# Mutating a nanobody against ribosomal protein uL18

The target is large ribosomal subunit protein uL18 from Candidatus Berkelbacteria, possibly a single domain of it.

Target sequence: MTALERRMRIKTKLRHTVVGDAKRPRLTVFRSLNQVYAQLIDDATGKTLVAANSLKSSGSLSLKAKAVGTEIAKLAKDAKISTAVFDRAGFAYSGAVKALCEAAREAGLKI

Starting nanobody, numbered sequentially along the chain: DVQLVESGGGLVQPGGSLRLSCAASESIAGINVMAWYRQGPGEQRELVAVIFRRGNTMYADSVKGRFTISRDNAKNMVYLLMSNLRPEDTAVYYCNRGDRRPWGQGTQVTVSS

Predicted structure:
Amino acid sequence: MTALERRMRIKTKLRHTVVGDAKRPRLTVFRSLNQVYAQLIDDATGKTLVAANSLKSSGSLSLKAKAVGTEIAKLAKDAKISTAVFDRAGFAYSGAVKALCEAAREAGLKI
Amino acid sequence: DVQLVESGGGLVQPGGSLRLSCAASESIAGINVMAWYRQGPGEQRELVAVIFRRGNTMYADSVKGRFTISRDNAKNMVYLLMSNLRPEDTAVYYCNRGDRRPWGQGTQVTVSS
């Protein structure tokens, strides 16, 4: 059991926390002023199953987010992952975060 | 306000190692995102590494496999262990809660023979 899982065993905390596993991993995102990052995480093992970022992309943050969303969905498909649960990680669901999630959904990842 | 103070920088030869420290004035246990950034001469500040409250990490491609970010919630510390340093890693390194003002003073890392 991971440290996170031990801390979250309290029933009330579990209701407020997004948890992923190998079949339905947690899609988490990070954005900076210039770049976007995404990961699919198996919280049962703590492993990152697939990851993508915008470091070699150009254009607006929104265009970078769309590209990362499409790429993470393709990597997921190659890894036999068809569904995910979204974790905002403290970012608002708007702008680049929303664009990433919608692009992943359009590319076939069920979120 | 959480104040973050960076330390541990210095002059190191290529291939060397350093551990940077980020001391927080308050508990970091509830902070979702802690990150290291760097700014090289004449460059924009760029993300280096991220650690989330739940322990997952993200790295810039240029440092992946060489740098390790960690957090110690009991000590209110975030660390960046840098190994196999290269001249390109020369920069002022900053600790931050994810592109949030104000920025600290940073700590200078210089990789030179």

Nothing here is measured in a lab: every structure and every outcome is a computed prediction.

1. We begin with two nanobody mutations, N32D in CDR1 and Y59F in CDR2, and predicted affinity is maintained. D32 rests against the target's A89 and G90, a loop that N32 only grazes, while position 59 just brushes target Y37 with either ring. The starting design remains our parent sequence, the one to beat.

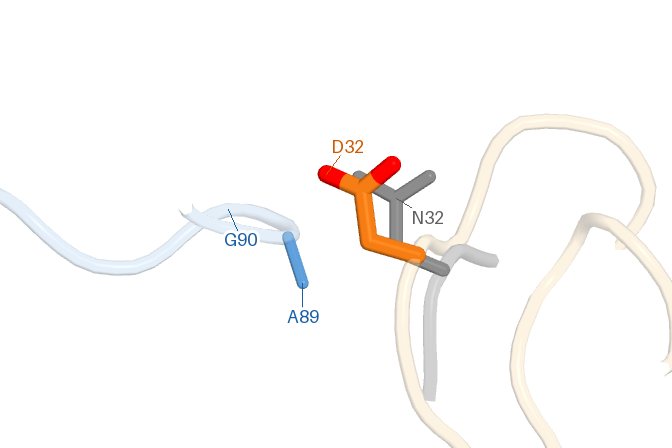
N32D beside target A89 and G90, with the old side chain gray, the new one orange and target residues blue. Dashes in these pictures mark polar contacts in a single prediction; a bond that most other predictions lack is treated as absent in the text.

2. Where F52S in CDR2 joins G98F and D99T in CDR3, predicted affinity falls steeply. In the parent, F52 lies against target F30 and A89, G98 skims F30, and D99 hydrogen-bonds to the backbone of target L33. This candidate has no reliable pose, so we cannot tell which mutation is responsible.

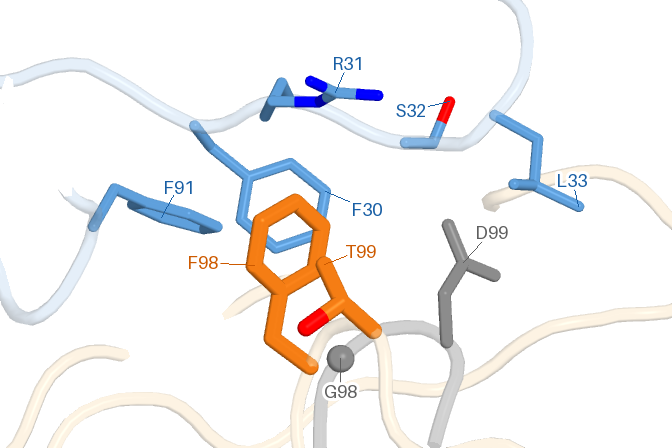
D99T and G98F, laid onto the parent's pose, near target F30, S32 and L33.

3. Now take N32F alone: its modelled grip is much tighter than before. The ring packs against target A89, G90 and F91, plausibly burying nonpolar surface that asparagine leaves uncovered. The pose also shifts. The nanobody's framework Y37 reaches target S32 and L33, its F52 trades A89 for T28, and its M58 leaves T28 and V29. This becomes the parent sequence.

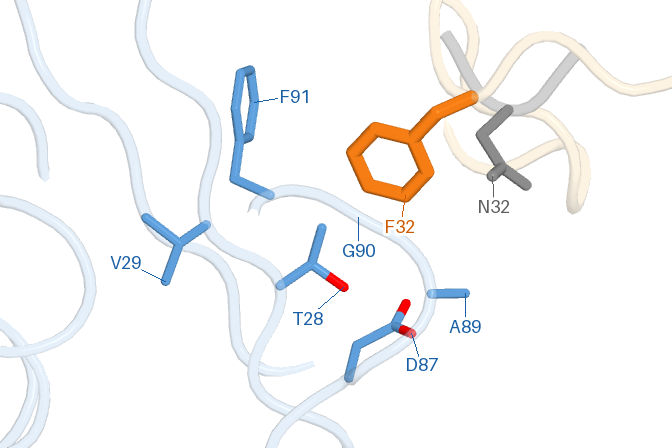
N32F with target A89, G90 and F91.

4. With R54G and N56I in CDR2, predicted binding strength is far lower than the parent's. R54 normally forms a salt bridge with target D43 and a hydrogen bond to the V18 backbone, while N56 hydrogen-bonds to target Q39. Neither new side chain can make such bonds, which may matter, but no dependable pose emerges to show it.

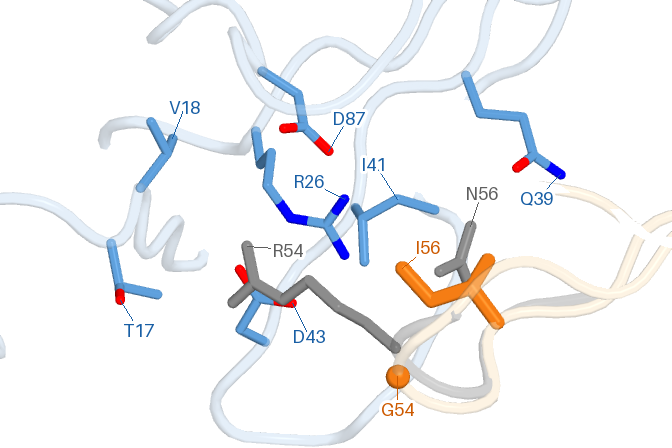
R54G and N56I, laid onto the parent's pose, near target V18, Q39 and D43.

5. For R54Q alone, the interface is predicted to bind no differently. Glutamine keeps the bond to the target's V18 backbone and packs against T17 and R26. It gives up the D43 salt bridge but also removes a positive charge beside target R26, so perhaps the two effects cancel. We keep the parent.

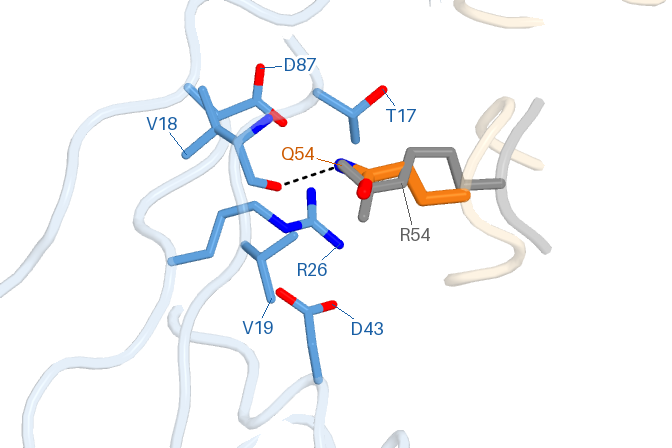
R54Q among target T17, V18, R26 and D43.

6. Following F52Y, R54P and D99E, computed affinity decreases sharply, and the placement becomes uncertain. The parent's F52 sits on target T28 and F30, where a hydroxyl may not fit. Proline could distort CDR2, and the longer glutamate could miss the target L33 backbone. We cannot separate these possibilities.

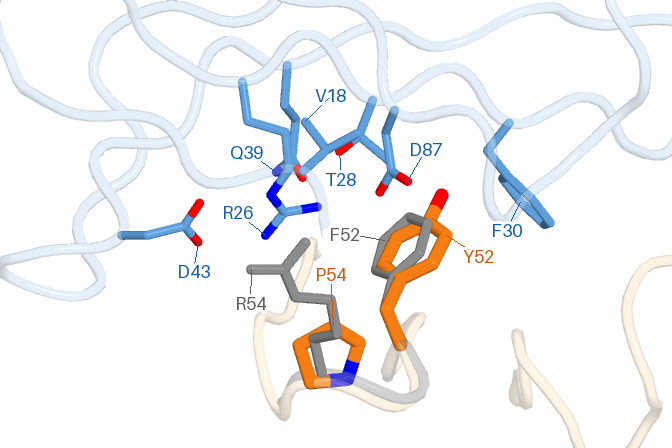
R54P and F52Y, laid onto the parent's pose, near target R26, T28 and F30.

7. Where F32Y, R54A and D99A are made, predicted affinity is preserved. Y32 still covers target A89 and G90 and adds a hydrogen bond to D87. A54 scarcely reaches target R26 and D43, and A99 touches target L33 without the hydrogen bond. So R54 and D99 both look dispensable, although the tyrosine may be compensating. The parent stays.

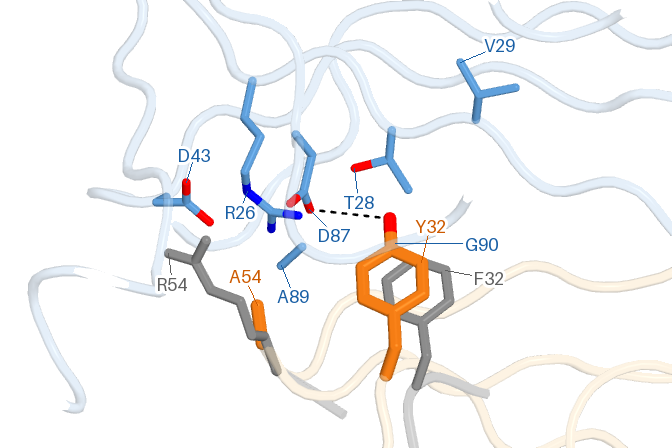
F32Y and R54A near target R26, D43, D87, A89 and G90.

8. The modelled grip of the F32D, T57N candidate is far looser than before, with no trustworthy pose. Aspartate removes the ring from the target's A89 to F91 loop, probably undoing the earlier gain. T57 bonds to target Q39 through backbone, which asparagine could in principle retain, but its mutation may contribute too.

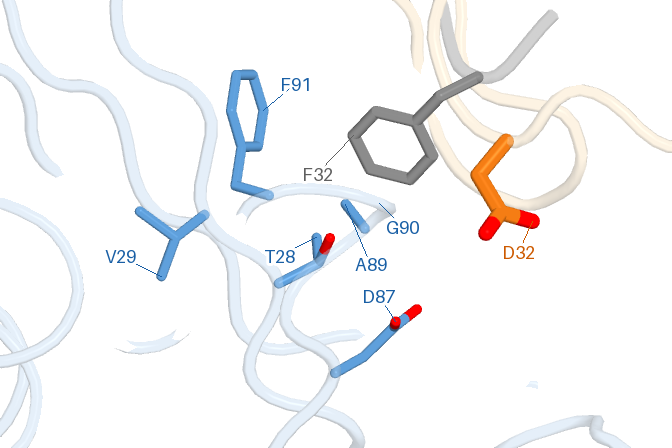
F32D near target A89, G90 and F91.

9. Combine A29F and M34L in CDR1 with M58I in CDR2, and predicted binding strength is higher than the parent's. Positions 29 and 34 make no lasting target contact before or after. I58 keeps methionine's contacts with target Y37 and Q39 and adds F30, so a branched side chain may fit these strands better. Meanwhile the nanobody's F52 swaps T28 for A89, and its F32 leaves F91. No mutation earns the credit alone, and all three enter the parent sequence.

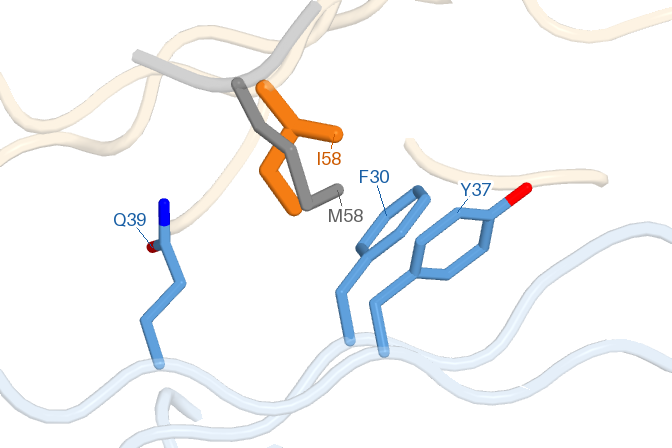
M58I with target F30, Y37 and Q39.

10. With V33Y in CDR1, plus N56F and D99S, the interface is predicted to bind much worse. Y33 keeps target F30 and adds F91, and S99 hydrogen-bonds to target S32 instead of L33. F56 still touches target I41 and reaches G46, but loses the Q39 hydrogen bond. That loss is one suspect, and the new contacts apparently do not make up for what is given away.

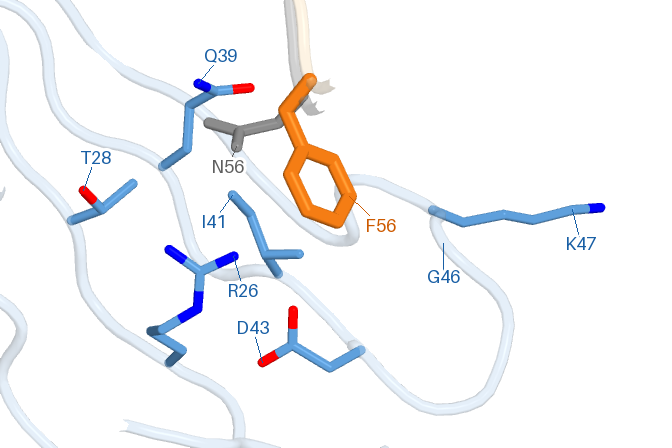
N56F near target Q39, I41 and G46.

11. Following F32L and R54K, predicted affinity decreases steeply. L32 holds target A89 but loses G90. K54 keeps the target V18 backbone bond, adds one to T17, and moves the salt bridge from D43 to D87, while the nanobody's F29 reaches target L14. Since position 54 has tolerated larger changes, I suspect the missing ring at 32, though this pair cannot prove it.

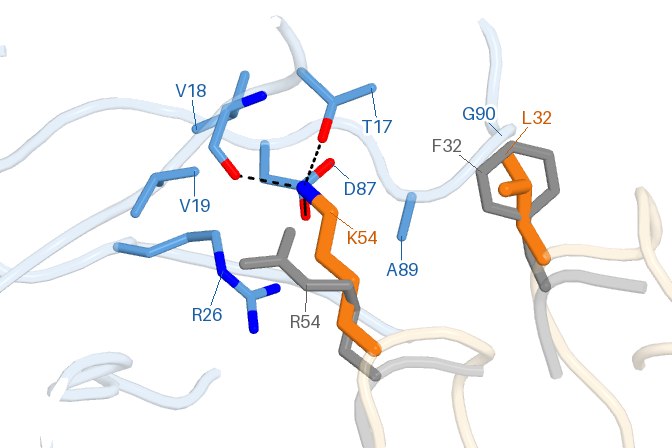
R54K and F32L near target T17, V18, D87, A89 and G90.

12. Where R54N, N56F and G98S are made, computed affinity drops a long way. The nanobody adopts a different pose: N54 leaves target V18 and D43 to hydrogen-bond with T48, and F56 lies against target Q39, T48 and A51. S98, like glycine, only skims the surface. CDR2 seems to have lost its polar anchors.

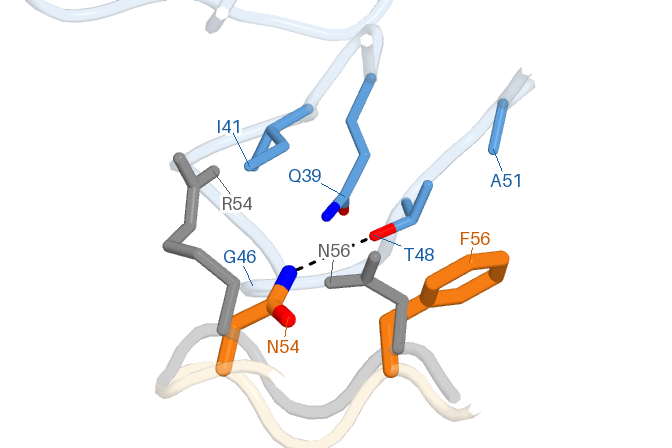
R54N and N56F, with the old binder laid onto the new pose, near target Q39, T48 and A51.

13. The R54D, D99H candidate's predicted grip is far looser than before, and its pose is unresolved. Aspartate would bring negative charge near target D43 and D87, and histidine may not reproduce D99's bond to the target L33 backbone. Repulsion is plausible, but it is not tested separately.

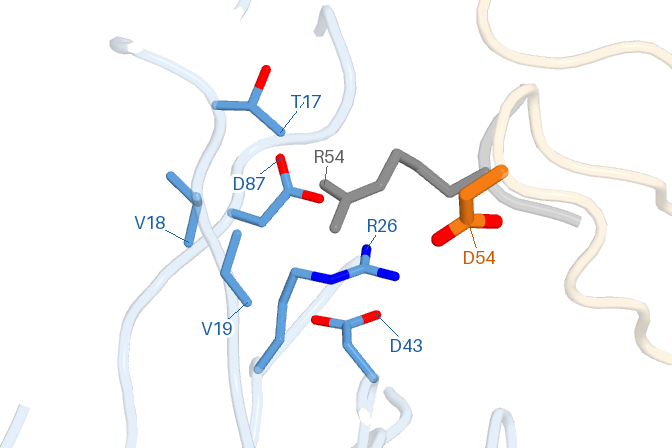
R54D, laid onto the parent's pose, near target R26, D43 and D87.

14. For N56Y alone, modelled binding strength is far lower than the parent's, with no convincing pose. Here one mutation is enough. Asparagine bonds to target Q39 while fitting against I41, and a bulky ring probably cannot do both. That agrees with the losses in candidates carrying isoleucine or phenylalanine here.

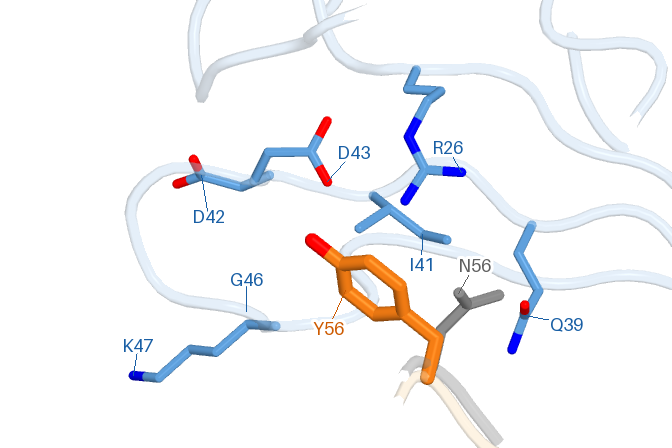
N56Y, laid onto the parent's pose, near target R26, Q39 and I41.

15. With R54Q and the CDR3 mutation R100K, the interface is predicted to bind better. Q54 keeps target T17, R26 and the V18 backbone, and exchanges the D43 salt bridge for a hydrogen bond to D87. The nanobody's F29 gains target K13 and its F52 gains T28 and V29, while I58 leaves F30. Position 100 has no steady contact either way. R54Q was neutral in an earlier parent, so the gain may depend on the new background or indirectly on K100. Both mutations are carried forward.

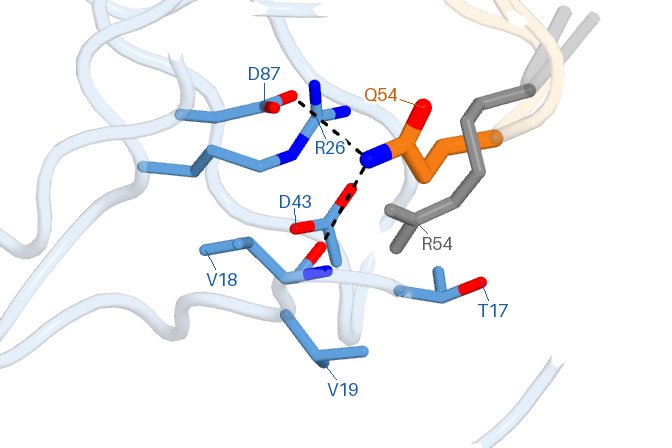
R54Q among target T17, V18, R26 and D87.

16. Following F52T and D99N, predicted affinity decreases sharply, leaving no reliable pose. Threonine is probably too small to span target T28, V29 and A89 as F52 does. Asparagine could in principle keep D99's bond to target L33, so the ring is the likelier loss. The parent stands.

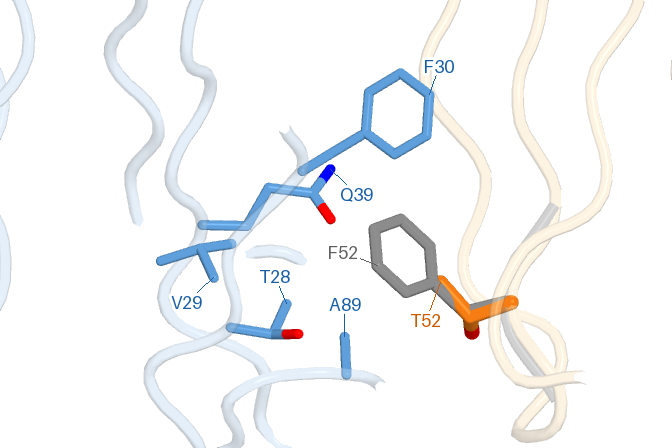
F52T, laid onto the parent's pose, near target T28, V29 and A89.

The best design is candidate 15, carrying A29F, N32F, M34L, R54Q, M58I and R100K. It is predicted to bind far better than the starting nanobody, with a confidently modelled interface.

Final sequence: DVQLVESGGGLVQPGGSLRLSCAASESIFGIFVLAWYRQGPGEQRELVAVIFRQGNTIYADSVKGRFTISRDNAKNMVYLLMSNLRPEDTAVYYCNRGDKRPWGQGTQVTVSS

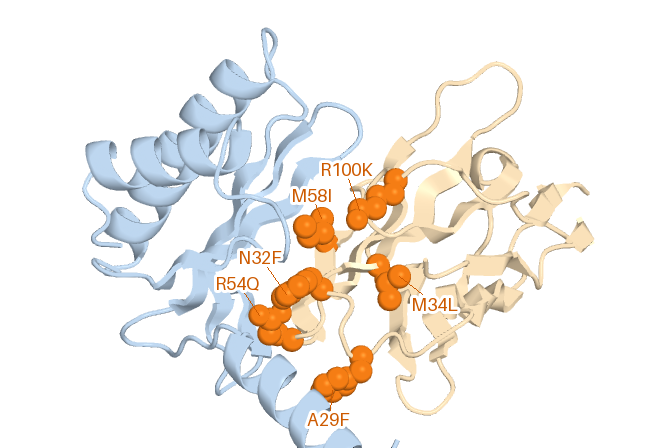
The final complex, with the target pale blue, the nanobody pale orange and side chains that differ from the start as orange spheres.

So what does this target want? The predictions favor an aromatic ring at nanobody position 32, over the target's A89 and G90 loop. They favor nonpolar cover for the target's strands: V33, L47 and V50 on F30, I58 on Y37 and Q39, and F52 on T28 and V29, although F52 is never mutated alone. The nanobody's F29 ends up against the target helix at I10, K13 and L14.

Around that core, they favor keeping the small, polar N56, which with the T57 backbone holds target Q39. Position 54 needs no charge, and glutamine suits its mixed surroundings of target R26 and D87. The nanobody's Y37 and D99 hold target S32 and L33, though alanine at 99 is tolerated in one combination.

Above all, the predictions argue against bulky or hydrophobic replacements at 56. With less certainty, because those mutations come in groups, they also argue against giving up the ring at 32, replacing F52, or putting glycine, proline or aspartate at 54.